Mutations in a minibinder against a DUF1540 domain-containing protein

The target was a DUF1540 domain-containing protein from Bacillota.

Target sequence: MTKLNCCVESCAFNKSECCCLNNIEVGGHKAEAPTNTCCQSFEEKSEAFTNDAMEPEMHLEVACEAKNCVYNSQGMCDAEHIDIAGISASAIGETLCATFHCE

Starting binder sequence: GKEELKARLSKYLDDKQAEKLTELFYRMLKNNKEASGREGFSKSDRENILETIEALLTQYFKRLENEEKREKLLEIFEEVLKAQ

Predicted complex (target, then binder):
Amino acid sequence: MTKLNCCVESCAFNKSECCCLNNIEVGGHKAEAPTNTCCQSFEEKSEAFTNDAMEPEMHLEVACEAKNCVYNSQGMCDAEHIDIAGISASAIGETLCATFHCE
Amino acid sequence: GKEELKARLSKYLDDKQAEKLTELFYRMLKNNKEASGREGFSKSDRENILETIEALLTQYFKRLENEEKREKLLEIFEEVLKAQ
């Protein structure tokens, strides 16, 4: 379980800087920088799709394709805290994991 | 520190976004030190942090078509990161 802070307010699952999903997928198989990653679970918020009835999760399971990341343990994130970012993101490719680090 | 950076960002971003970006930036600095085990930041570390900030600002100002504000904000982050 990883603590998640999500700044992607345009995401349908974002509530109070947390995520309403209990698991997410982070993309970026060949990532070498945070900008090469994304939250593949992102869906754009709309009038027809809201999260009023959902409850946010502070900790969740994070599956991650970015095997170069120091926090990737057999396809799962073992970081204590991650940040998902994307100011005004309207697509998966406009999101990123700001905690990604590779040596 | 944080309050000073937030105040500088608030000249170009609304207060909510300025606060969020400030918190994110300092978490990125903290996480980088922990992951690398270094007290300072390598050239590569600085480039990755700035590239991330630039990507986020570009997304924001793309919709507002305000390249001047984006560049001024980037200069602020470059200055602050250099002082780290």

All structures and binding outcomes described here were computed, and none was measured.

The first mutant changed binder residues Glu4 to Met, Glu19 to Lys and Thr52 to Val. Predicted binding was essentially unchanged, so the starting design remained the running best. Positions 4 and 19 made no lasting contact with the target. Valine, similar in shape to threonine, rested against the same target residues, Pro34 and Leu96.

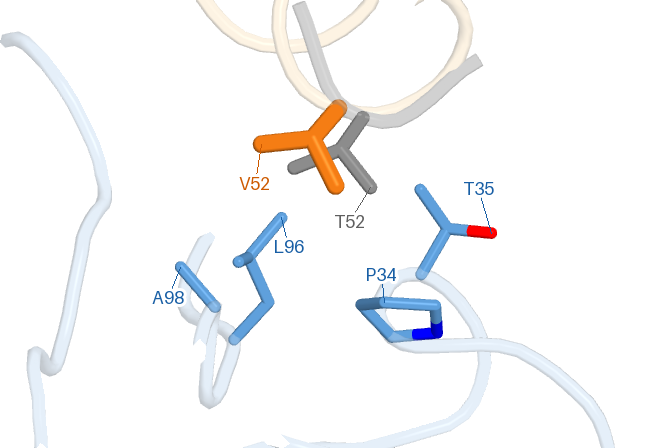
Binder Thr52 to Val near target Pro34 and Leu96, with the old side chain gray, the new one orange and target residues blue. Dashes in these pictures mark polar contacts in a single prediction; the text follows the consensus of the predictions, so the two can differ.

Asp45 to Asn, Glu51 to Leu and Leu56 to Gln together reduced predicted binding. Leu51 could not keep the glutamate's hydrogen bond to target Thr35. Gln56 traded packing against target Gly86, Ile87 and Leu96 for hydrogen bonds to the backbone of Gly86 and Ile87. Either change may have been costly, whereas position 45 only grazed target His101 before and after.

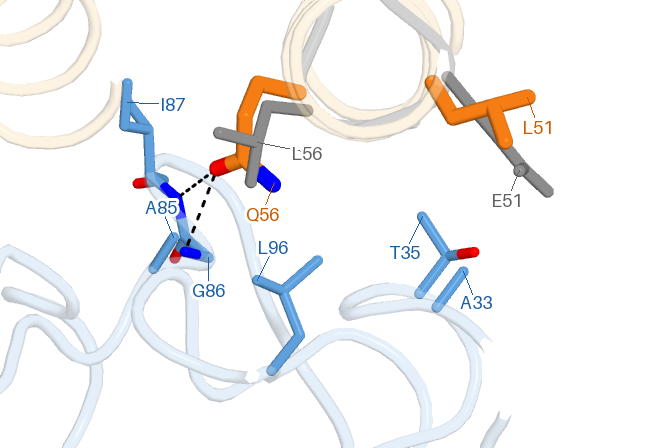
Binder Leu56 to Gln and Glu51 to Leu, with target Thr35, Ala85, Gly86 and Ile87.

Arg27 to Gln improved predicted binding and became the running best. This second-helix position gave up its salt bridge with target Asp83, while binder Asn31, a turn along, gained hydrogen bonds to target Tyr71 and the backbone of Thr99. The benefit may have come from that adjustment, since the glutamine itself made little contact.

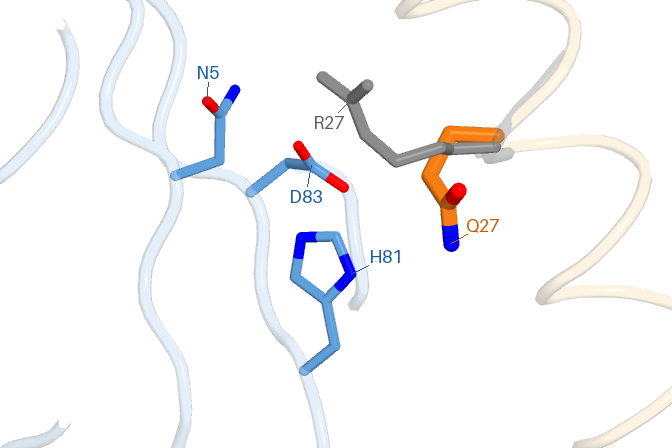
Binder Arg27 to Gln, with target Asn5, His81 and Asp83.

Gln59 to His with Arg63 to His, both in the third helix, was expected to reduce affinity greatly. No reliable bound arrangement emerged. Gln59 had hydrogen bonded to the target backbone at Ile87 and Glu94, which a stiffer histidine might not manage. Arg63 had no persistent contact in the running best, but the mutations were not tested separately.

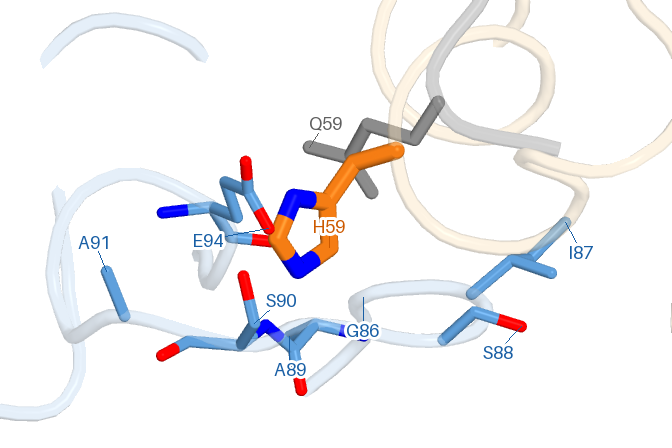
Binder Gln59 to His, overlaid on the earlier design's pose, with target Ile87 and Glu94.

Leu56 to Arg sharply reduced predicted binding, and the binder could not be placed with confidence. Leucine had sat against target Ala85, in a largely nonpolar patch that probably could not accommodate a long, charged side chain.

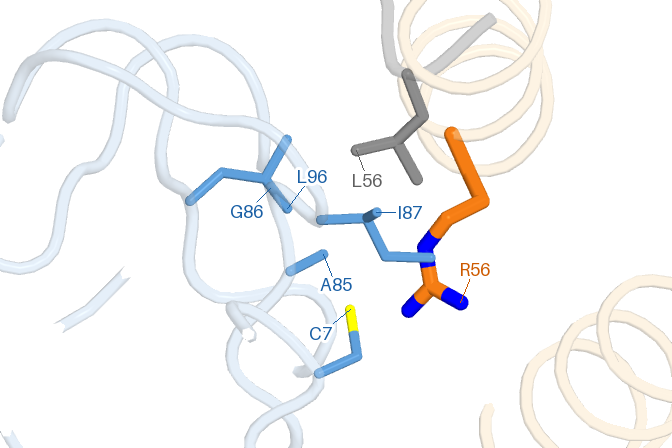
Binder Leu56 to Arg, with target Ala85, Ile87 and Leu96.

With Gln27 to Tyr and Lys62 to Leu, predicted binding was greatly reduced and the complex became uncertain. Gln27 had only brushed target His81 and Asp83, as Lys62 had target Glu94. Such light contacts explained little, though a bulky ring or the loss of positive charge near Glu94 might have mattered.

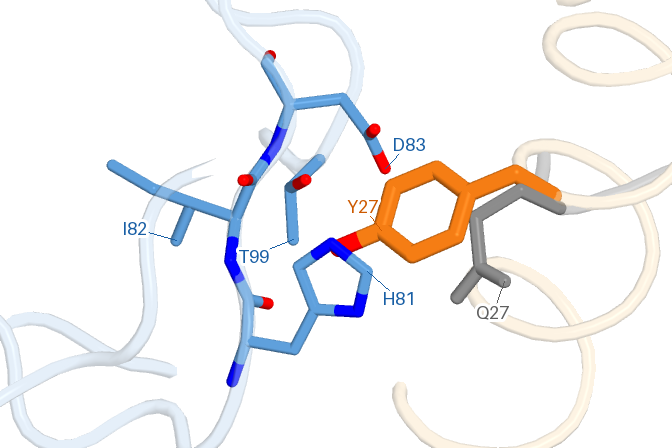
Binder Gln27 to Tyr, overlaid on the earlier design's pose, with target His81 and Asp83.

Lys20 to Met with Ser44 to Arg was expected to enhance affinity, and both were carried forward. Lys20 had formed salt bridges with target Glu9 and Glu17, whereas the flexible, nonpolar methionine lay against target Cys7 and Glu9. On the third helix, Arg44 reached the backbone of target Glu32 with a hydrogen bond that the short serine had not made. Either mutation, or both, could have supplied the gain.

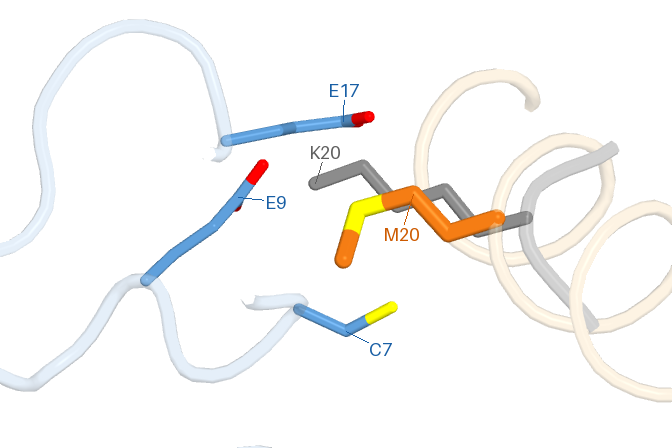
Binder Lys20 to Met, with target Cys7, Glu9 and Glu17.

Leu24 to Gly and Glu51 to Ala strongly reduced predicted binding, leaving no dependable model of the complex. They removed the side chains that had leaned on target Asp83 and hydrogen bonded to target Thr35, respectively. Glycine may also have destabilized the second helix.

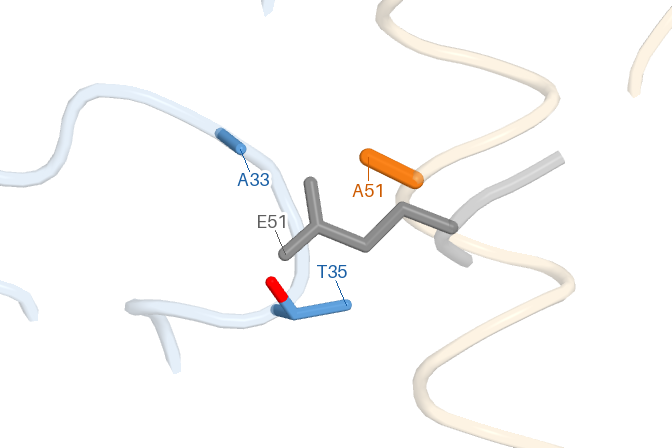
Binder Glu51 to Ala, with target Ala33 and Thr35.

Lys62 to Arg left predicted binding about the same and was not kept. Where lysine had hardly reached target Glu94, arginine formed a salt bridge with it and a hydrogen bond to the backbone of target Ser88. The added contacts brought no clear gain, perhaps because binder Leu56 lost its packing against target Leu96.

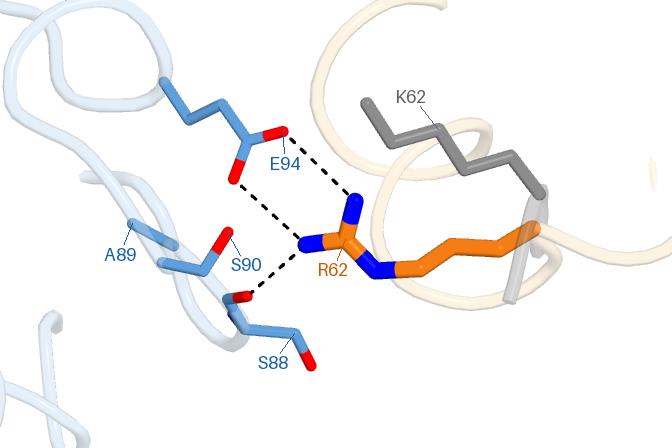
Binder Lys62 to Arg, with target Ser88 and Glu94.

Combining Gln27 to Arg, Thr52 to Val and Lys62 to Arg improved predicted binding and gave a new running best. Arg27 recovered its salt bridge with target Asp83. Val52 packed against target Pro34 as well as Leu96, where threonine had by then met only Leu96. Arg62 paired with target Glu94 and hydrogen bonded to the backbone of Ile87 and Ser88. None of these residues had shown an advantage earlier, so their value probably depended on the surrounding sequence.

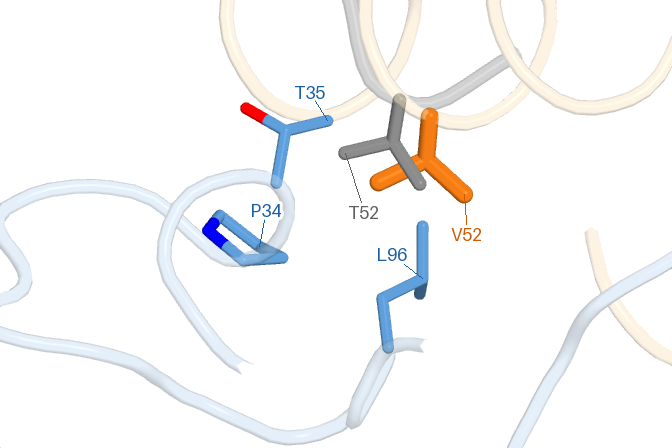
Binder Thr52 to Val, with target Pro34, Thr35 and Leu96.

After Asp14 to Ser and Lys16 to Arg, predicted binding was effectively unchanged, and neither was retained. Loop position 14 stayed clear of the target, and Arg16 preserved the lysine's salt bridge with target Glu9.

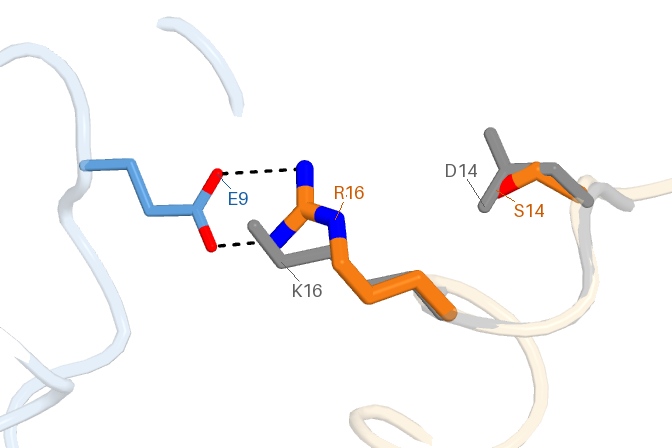
Binder Lys16 to Arg and Asp14 to Ser, with target Glu9.

A mutant carrying Thr58 to Ser, Arg63 to Glu and Leu81 to Val was expected to reduce affinity substantially. None of these positions held a stable target contact before or after, yet binder Arg38 lost its salt bridge with target Glu103, and packing against target Tyr71 and Thr99 loosened. The cause may have been indirect, through the binder's fold or charge.

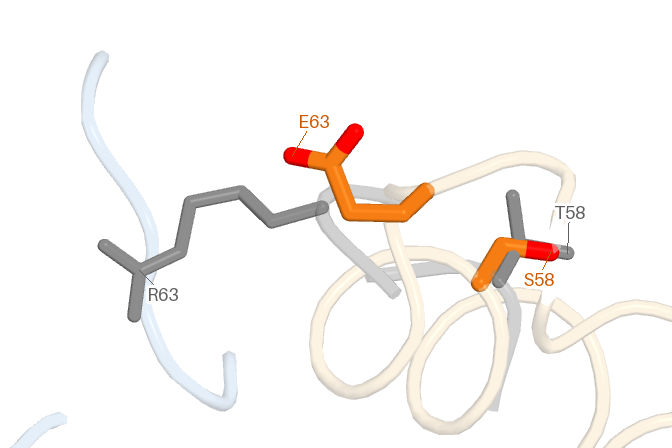
Binder Arg63 to Glu and Thr58 to Ser, with no target residue near enough to draw.

Arg27 to Ile, Tyr60 to Trp and Arg62 to Tyr greatly reduced predicted binding, and no convincing binding mode was found. The uncharged replacements could not form the arginines' salt bridges with target Asp83 and Glu94. Tryptophan also added bulk where Tyr60 had met target Ile87. Any of these could have contributed.

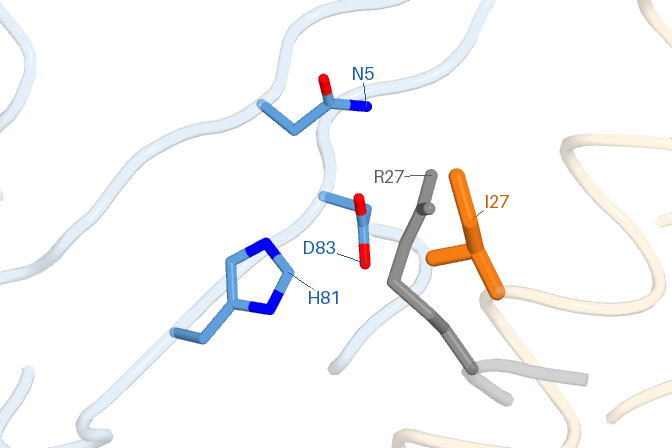
Binder Arg27 to Ile, with target Asn5, His81 and Asp83.

With Leu24 to Met, Ala35 to Tyr and Arg38 to Lys, predicted binding was much reduced. Met24 added packing against target Ala98, and Tyr35 against target Val70. However, Lys38 did not keep the salt bridge with target Glu103, and binder Asn31 lost its hydrogen bonds to target Tyr71 and Thr99. The larger residue at 35 may have displaced that end of the helix.

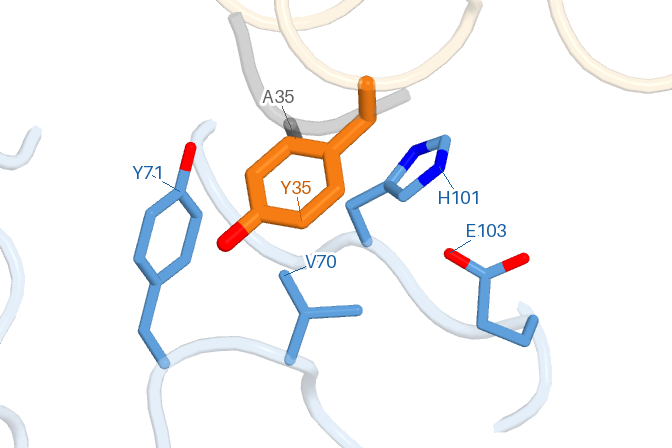
Binder Ala35 to Tyr, with target Val70, Tyr71 and His101.

Asp14 to Ser on its own reduced predicted binding. Neither residue engaged the target, although binder Gln59 stopped packing against target Ile87. The contacts did not explain why this mutation had been tolerated alongside Lys16 to Arg.

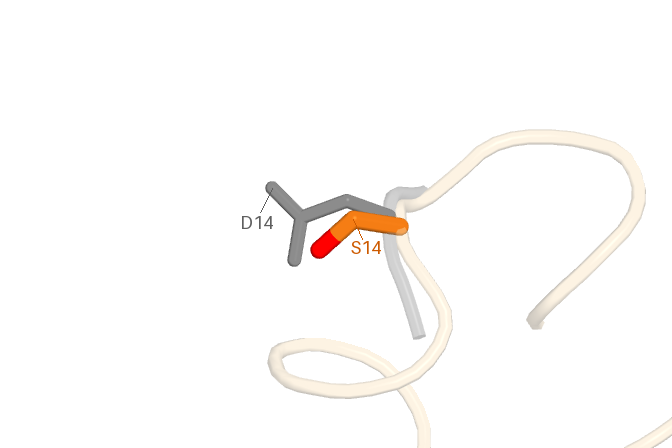
Binder Asp14 to Ser, with no target residue near enough to draw.

Ser36 to Tyr was expected to reduce affinity by a large margin. Serine had skimmed target His101 and Glu103, while tyrosine lay lightly against target Val70 and Tyr71. Binder Asn31 lost its hydrogen bonds to target Tyr71 and Thr99, suggesting that the ring disturbed the seating of the second helix.

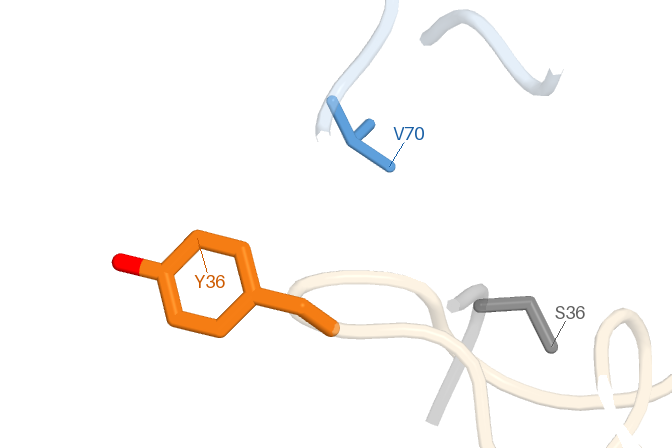
Binder Ser36 to Tyr beside target Val70, with the old binder overlaid on the new pose.

Lys16 to Arg alone left predicted binding practically unchanged and was not adopted. Both positively charged side chains formed the salt bridge with target Glu9.

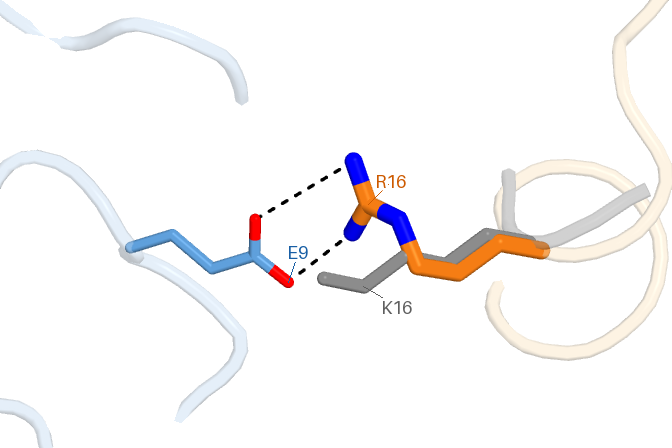
Binder Lys16 to Arg, with target Glu9.

The best design overall carried Lys20 to Met, Ser44 to Arg, Thr52 to Val and Lys62 to Arg, with position 27 back at its original arginine. Its predicted binding was greatly improved over the start, and its interface was modelled with confidence.

Final binder sequence: GKEELKARLSKYLDDKQAEMLTELFYRMLKNNKEASGREGFSKRDRENILEVIEALLTQYFRRLENEEKREKLLEIFEEVLKAQ

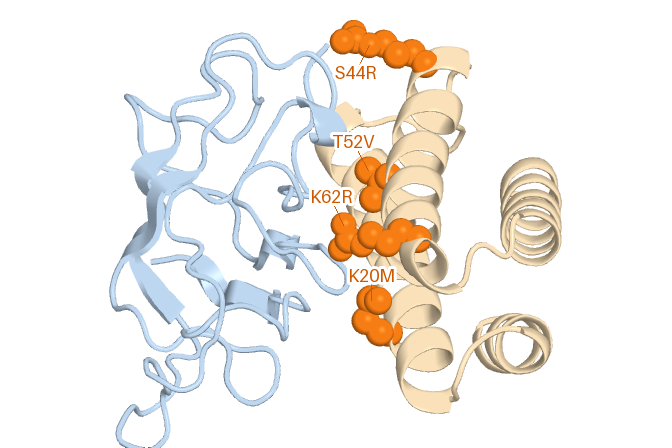
The final complex, with the target pale blue, the binder pale orange and side chains that differ from the start as orange spheres.

Against this target, the predictions favored a largely nonpolar center built from the binder's second and third helices: Met20 against target Cys7 and Ile87, Met28 against target Ala98, Val52 against target Pro34 and Leu96, and Leu56 and Tyr60 around target Ile87. Binder Leu24 added packing against target Asp83.

Around that center, they favored positive side chains facing acidic ones, with binder Lys16 (or arginine), Arg27, Arg38 and Arg62 meeting target Glu9, Asp83, Glu103 and Glu94, respectively, although glutamine was preferred at 27 in the starting sequence. Hydrogen bonds completed the interface, from binder Asn31 to target Tyr71 and Thr99, Glu51 to target Thr35, and Arg44, Gln59 and Arg62 to the target's loop backbone.

The predictions disfavored arginine at binder position 56, tyrosine at 36 and serine alone at 14. With less certainty, because the mutations came in groups, they also argued against bulk at 35, glutamine at 56, glycine at 24, hydrophobic residues at 27 and 62, and replacing Arg38, Glu51, Gln59 or Arg63.